# Mutating a minibinder against a DUF3168 domain protein

The starting design is a 69-residue minibinder that lays its second helix across a DUF3168 domain-containing protein from Betaproteobacteria. Every structure and binding effect described here is computed, not measured.

Target sequence: MSLLNAGSYLIERAREACPAARGNVFSTDDLAGVAEKTQVAPALHVVLYGYQPAEDDGDGTVRWDEVWLVVAVVKHAARRDRPLAQQKEAVPLVAEVLAAFSGWRLPAESGVHCRLKVVPGPRPHFSETHAYFPVALRTQPKTAGVEDDA

Starting binder: MLTFEEFVDENEDEFEAVMERLEKKHGLPPGYDPFSDDWMVYLAFLAVLADLHKAQKEAYEDYLEEQAQ

This is the structural model for those sequences.
Amino acid sequence: MSLLNAGSYLIERAREACPAARGNVFSTDDLAGVAEKTQVAPALHVVLYGYQPAEDDGDGTVRWDEVWLVVAVVKHAARRDRPLAQQKEAVPLVAEVLAAFSGWRLPAESGVHCRLKVVPGPRPHFSETHAYFPVALRTQPKTAGVEDDA
Amino acid sequence: MLTFEEFVDENEDEFEAVMERLEKKHGLPPGYDPFSDDWMVYLAFLAVLADLHKAQKEAYEDYLEEQAQ
């Protein structure tokens, strides 16, 4: 069972639950070779960020939790030094991502029995054309809210 | 009749005031920088954005009710 299987489920959830993205939900593969200035916005980018050590189960083996990003992406033309005043376009997108994913349990058919938790991750940033607001999501340990392993 | 996006734009000053109240509610000091290295600030900022969106939706629903008269 691959722990990397979550990406497709995150993409499907984002398309269902985040209408502010207007269906513009992309994986790393979808974005390969696309020049930034031609990328559509508003959009959500679903990216594997990395792994974090999970609680030790007492057998000497360290488990790894996956950390995924759902990055809210909006057009940003001129005001990089004024993120709060110019970021009203990010509001519905970020709000929908948080509502869709904070505490969300992956479907049972994924084989991944966890609930996502919002965790610290990379900072928001700007390019010359886009503003990026990452939401970092980590699998929760079974004892933290996921009941059903059977 | 305005769309949600047009409604928010037409009421920008009101929602700036709402955002300022929400920033205070979530403990964000004046002049905070969500782009700093402080993760607690960024998480609070995300919470402010979520609450702001809720307030905008509620206000828009009120607007739609007024237009239906």

On that helix, Leu49, Leu52 and His53 meet the target helix spanning Val91 to Ala95, while Tyr42 and Phe45 reach the target strand at Phe133 and Pro134. Binder Phe35, Asp37 and Trp39 face the target loop from Pro120 to Phe126. Acidic residues on the binder's first helix form salt bridges with target Arg22 and Lys88.

Each candidate mutates the parent sequence, meaning the best binder so far.

## Tyrosine 32 to valine, tyrosine 42 to isoleucine

Tyr32 has no lasting target contact, while Tyr42 rests against target Pro124 and Pro134 and hydrogen-bonds to the latter's backbone. Predicted affinity decreases, and the candidate cannot be placed reliably. Isoleucine's inability to make that bond is a likely cause.

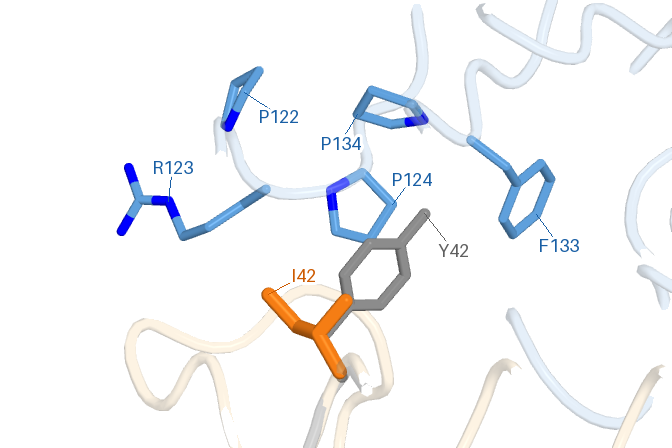
Tyrosine 42 to isoleucine, overlaid on the parent's pose near target Pro124 and Pro134, with the old side chain gray, the new orange and target residues blue. Here and below, any dashes link polar atoms that lie close in one sampled model; some don't hold up in repeat predictions, and the text doesn't count them.

## Phenylalanine 35 to threonine, leucine 46 to arginine

Phe35 contacts target Pro83, Pro124, Phe126 and Phe133; Leu46 grazes target Val94, Leu98 and Val135. Computed binding goes down, leaving the pose uncertain. Arginine probably brings charge into a nonpolar patch, and threonine may cover too little surface.

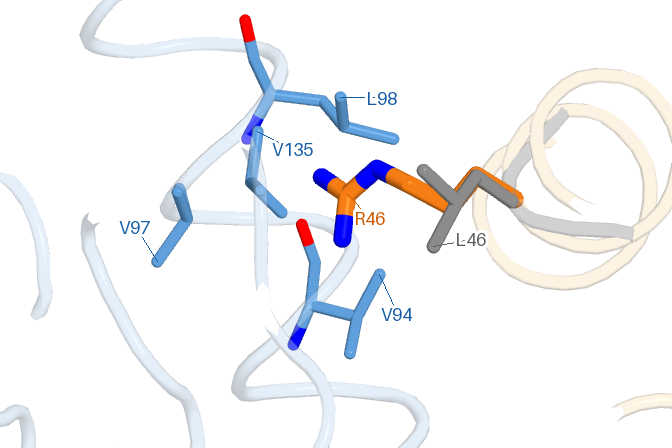
Leucine 46 to arginine, overlaid on the parent's pose near target Val94, Leu98 and Val135.

## Leucine 46 to phenylalanine, histidine 53 to glutamine

Leu46 borders that same patch, and His53 lies against target Pro92 and Ala95. This candidate is predicted to bind more weakly and has no dependable pose. Crowding at 46 or losing the ring at 53 could be responsible.

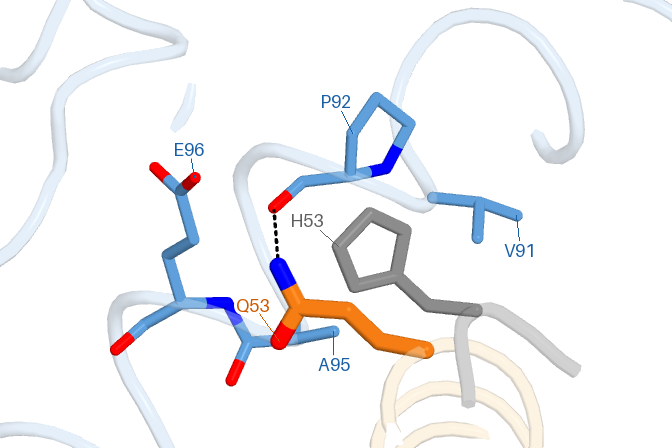
Histidine 53 to glutamine, beside target Pro92 and Ala95.

## Phenylalanine 35 to glutamine, histidine 53 to tyrosine

Phe35 sits by target Pro124 and Phe126, and His53 by target Pro92 and Ala95. Predicted affinity increases greatly, and both mutations enter the parent sequence.

Gln35 still touches Pro124 and Phe126 and adds a hydrogen bond to the Pro124 backbone, while Tyr53 extends its contacts to target Val91. Binder Pro34 now meets target Pro124, and binder Ser36 and Tyr42 engage target Arg123, which loses its salt bridge to binder Asp37. An amide that satisfies exposed backbone and a larger ring covering the helix may both help, but their contributions cannot be separated.

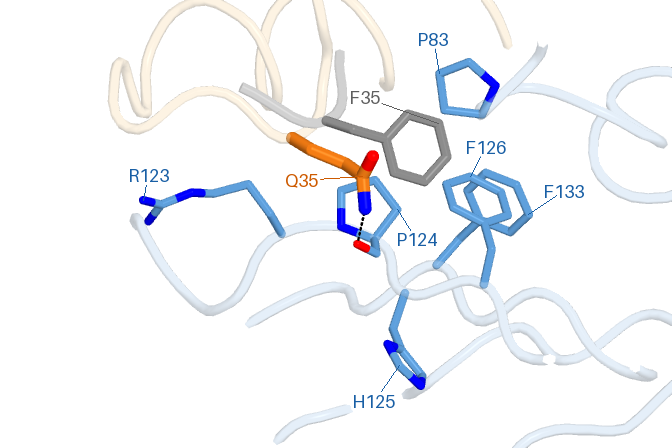
Phenylalanine 35 to glutamine, beside target Pro124 and Phe126.

## Leucine 49 to glutamate, alanine 50 to isoleucine

Leu49 and Ala50 touch target Val94 and Ala95, respectively. Predicted binding is sharply reduced, with no clear placement. Burying a carboxylate against valine is probably costly, though the branched isoleucine may also fit poorly.

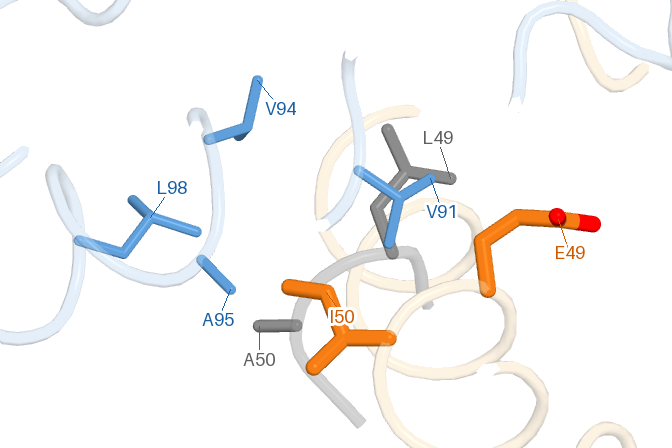
Leucine 49 to glutamate and alanine 50 to isoleucine, facing target Val94 and Ala95.

## Tyrosine 42 to histidine, leucine 46 to valine

Tyr42 contacts target Arg123, Pro124 and Pro134, and Leu46 now rests on target Val94. Computed binding drops steeply, and the pose is unresolved. Both replacements are shorter, so they may fall short of the Pro134 backbone and the nonpolar patch.

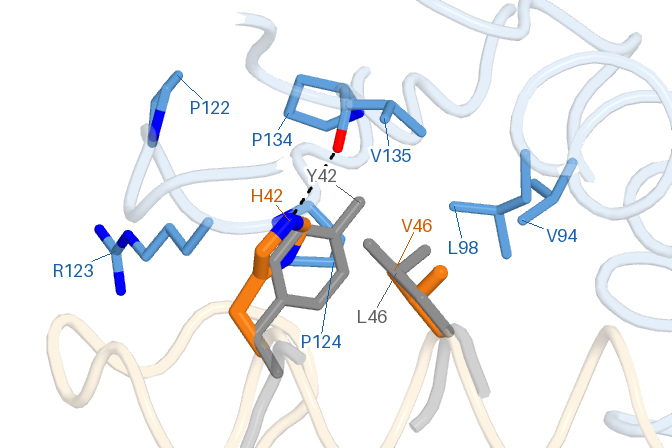
Tyrosine 42 to histidine and leucine 46 to valine, near target Val94, Pro124 and Pro134.

## Glutamine 35 to aspartate, alanine 50 to glycine

Gln35 hydrogen-bonds to target Pro124, and Ala50 covers target Ala95. The pair is predicted to be very damaging, and no trustworthy pose emerges. Aspartate lacks glutamine's hydrogen-bond donor and glycine tends to destabilize helices; either could explain the loss.

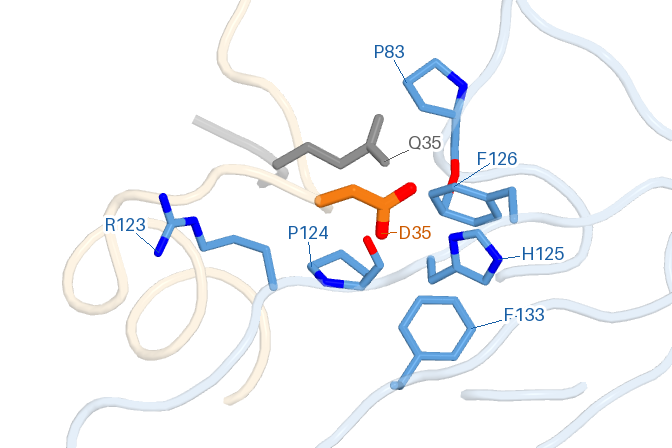
Glutamine 35 to aspartate, overlaid on the parent's pose near target Pro124 and Phe126.

## Proline 34 to asparagine, leucine 49 to alanine

Pro34 leans on target Pro124, and Leu49 on target Val94. Predicted affinity decreases greatly, leaving the binder's position in doubt. Alanine likely opens a gap between the helices, and removing proline may loosen the binder's loop.

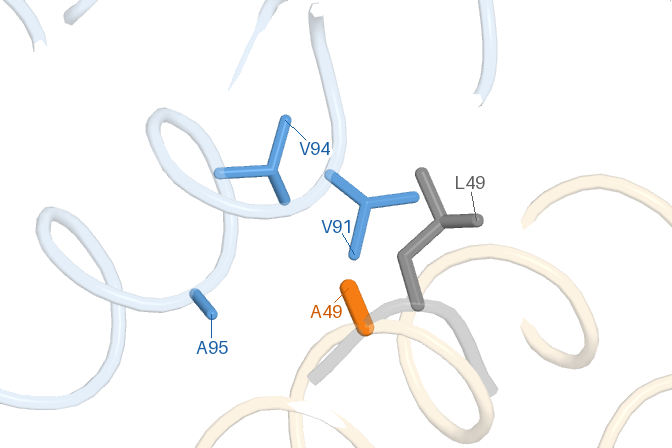
Leucine 49 to alanine, opposite target Val91 and Val94.

## Tryptophan 39 to proline, alanine 47 to tyrosine

Trp39 touches target Pro120, whereas Ala47 has no consistent partner. The candidate is predicted to bind more tightly and becomes the parent sequence.

Pro39 keeps the Pro120 contact, and Tyr47 reaches target Leu98. Binder Met40 and Tyr42 pick up target Pro120 and Pro122, respectively. The backbone hydrogen bond to target Arg123 passes from Ser36 to Gln35, and binder Pro34 eases off target Pro124. Tyrosine plausibly buries more nonpolar surface, while proline may steady the beginning of the helix; neither is tested alone.

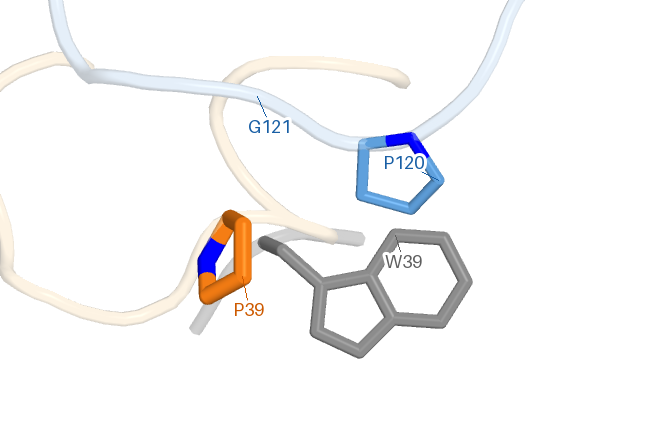
Tryptophan 39 to proline, beside target Pro120 and Gly121.

## Serine 36 to glutamate, aspartate 37 to proline

Both loop residues only brush target Arg123. Predicted binding is reduced. The replacements also just brush it, but binder Gln35 loses its hydrogen bond to target Pro124, and Tyr42 loses its Arg123 contact. This suggests a change in loop shape that disturbs nearby residues.

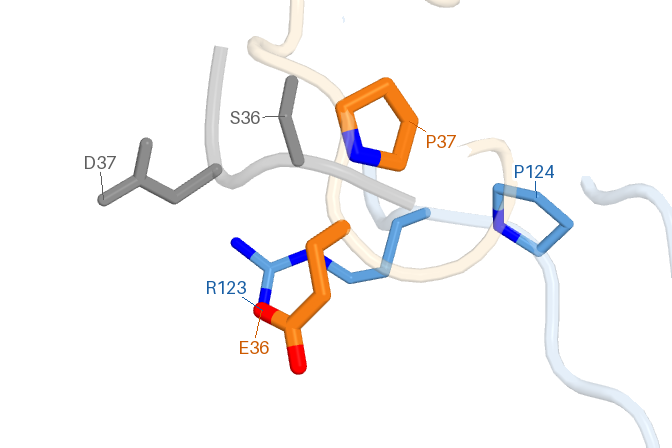
Serine 36 to glutamate and aspartate 37 to proline near target Arg123 and Pro124, with the parent overlaid on the new pose.

## Proline 34 to aspartate, leucine 46 to valine

Pro34 skims target Arg123 and Pro124, while Leu46 nestles against target Val94 and Val135. Computed binding goes far down, without a settled pose. Both candidates carrying Val46 fare badly, which hints that leucine's reach matters, although each has a second mutation.

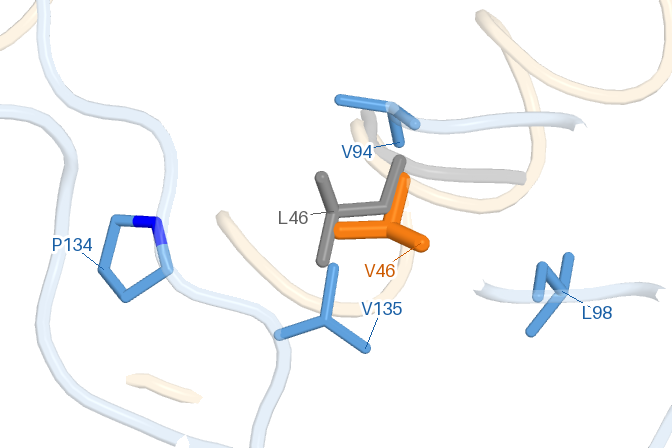
Leucine 46 to valine, near target Val94 and Val135.

## Aspartate 37 to proline, glutamine 56 to methionine

Asp37 and Gln56 make only glancing contact with target Arg123 and Val91, respectively. The mutations are predicted to be tolerated, with no gain, so the parent sequence stays. Met56 reaches target Leu84, and binder Glu16 forms a salt bridge with target Arg82, to no net benefit. Pro37 remains peripheral, and its tolerance here points toward Glu36, alone or with proline, as the cause of the earlier loss.

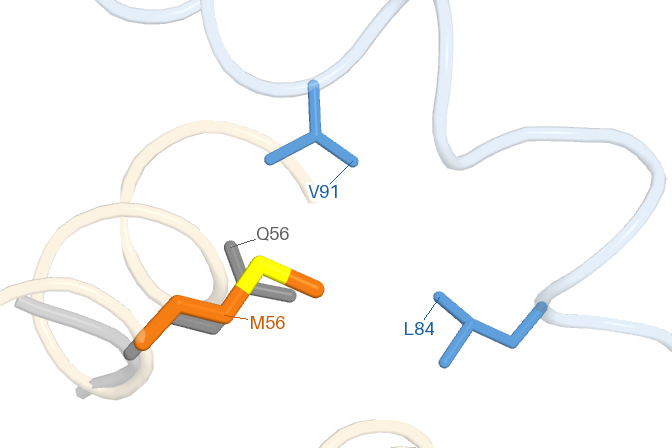
Glutamine 56 to methionine, near target Leu84 and Val91.

## Methionine 40 to glutamate, alanine 50 to leucine

Met40 lies on target Pro120, and Ala50 on target Ala95. Predicted binding is essentially unchanged, and neither mutation is kept. Leu50 touches both Ala95 and target Leu98, and the Glu16 salt bridge reappears. However, Glu40 hardly reaches Pro120, and binder Leu46 and Tyr47 lose target Val94 and Leu98. The larger residue at 50 seems to gain contact at its neighbors' expense.

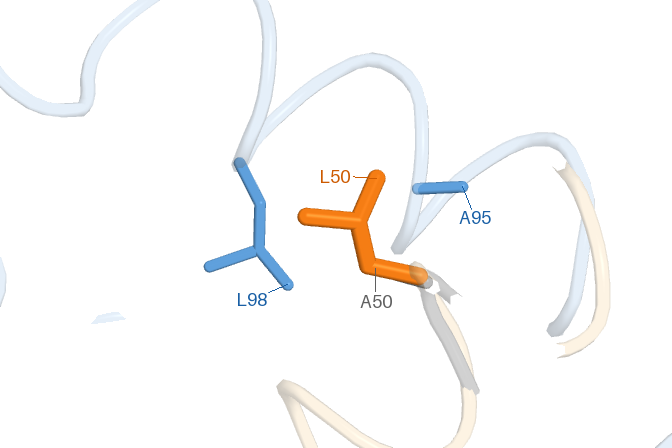
Alanine 50 to leucine, beside target Ala95 and Leu98.

## Glutamine 35 to lysine, tyrosine 53 to leucine

Gln35 hydrogen-bonds to target Arg123 and Pro124, while Tyr53 covers target Val91, Pro92 and Ala95. This candidate is predicted to bind much more weakly. Both replacements keep the same neighbors, but Lys35 lacks the bond to the Pro124 backbone. New salt bridges from binder Asp13 and Glu16 to target Arg82 do not compensate. The missing bond, positive charge near Arg123, or leucine's smaller surface could each contribute.

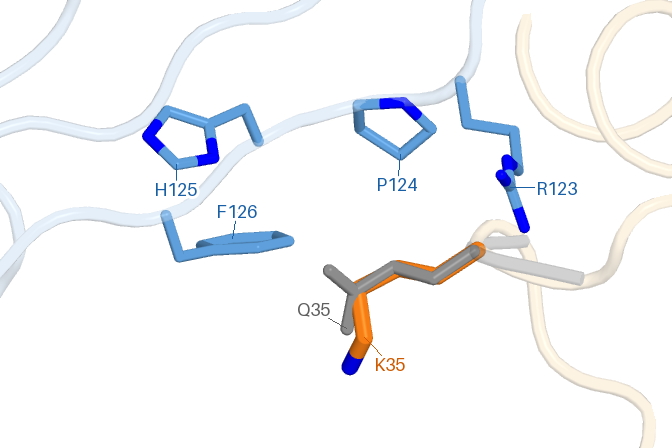
Glutamine 35 to lysine, beside target Arg123, Pro124 and Phe126.

## Leucine 46 to glycine, tyrosine 47 to glutamate

Leu46 contacts target Val94 and Val135, and Tyr47 contacts target Leu98. Predicted affinity falls sharply, and no reliable arrangement is found. The mutations probably strip the nonpolar cover from this patch, and glycine may weaken the helix.

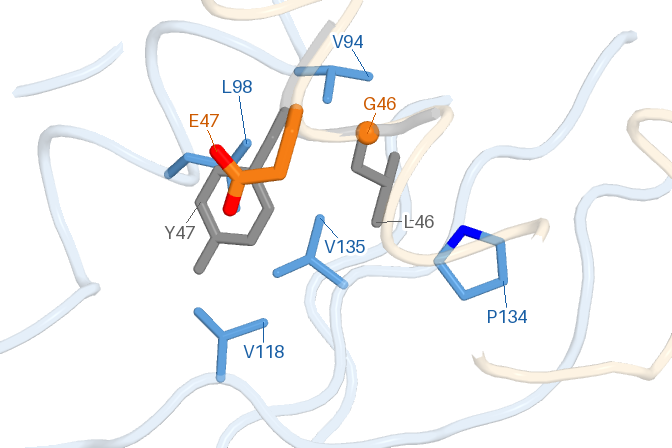
Leucine 46 to glycine and tyrosine 47 to glutamate, facing target Val94, Leu98 and Val135.

## Leucine 52 to tyrosine, tyrosine 53 to valine

Leu52 now only grazes target Val91, while Tyr53 spans target Val91, Pro92 and Ala95. The change is predicted to be severely damaging, and the pose is ambiguous. Valine is probably too small to replace the ring, and tyrosine one position earlier points in a different direction.

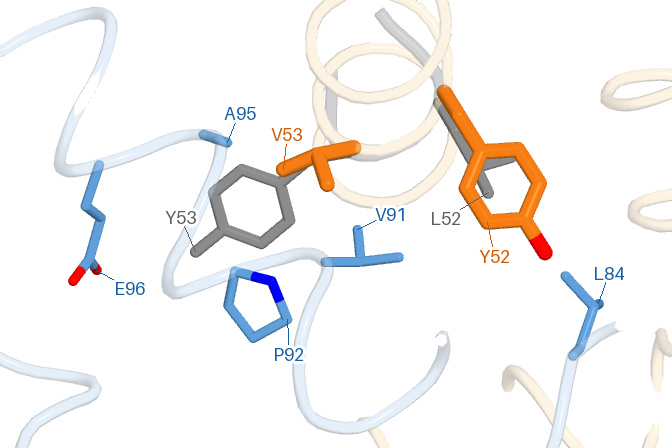
Leucine 52 to tyrosine and tyrosine 53 to valine, overlaid on the parent's pose near target Val91, Pro92 and Ala95.

## The resulting design and what the target favors

The best design combines phenylalanine 35 to glutamine, tryptophan 39 to proline, alanine 47 to tyrosine and histidine 53 to tyrosine. It is predicted to bind far more tightly than the start, with a confidently modelled interface.

Final binder: MLTFEEFVDENEDEFEAVMERLEKKHGLPPGYDPQSDDPMVYLAFLYVLADLYKAQKEAYEDYLEEQAQ

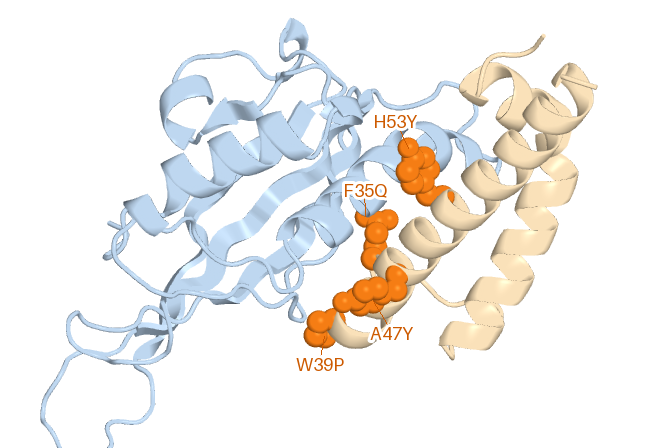
The final complex, with the target pale blue, the binder pale orange and mutated side chains as orange spheres.

Because the mutations come in pairs, preferences at single positions are inferences. Along the target's proline-rich loop and adjoining strand, the predictions favor neutral side chains that both pack and donate hydrogen bonds to backbone: binder Gln35 to target Pro124, and binder Tyr42 to target Pro134. A compact proline at 39 suffices against target Pro120.

Against the target helix from Val91 to Leu98, they favor continuous nonpolar cover, with leucines at 46 and 49 and tyrosines at 47 and 53. Alanine is enough at 50, where leucine is also tolerated. They disfavor charge or glycine on this face, shorter side chains at 42, 46, 49 or 53, and loop changes that break Gln35's bond to Pro124. Extra salt bridges to target Arg82 bring no evident predicted gain.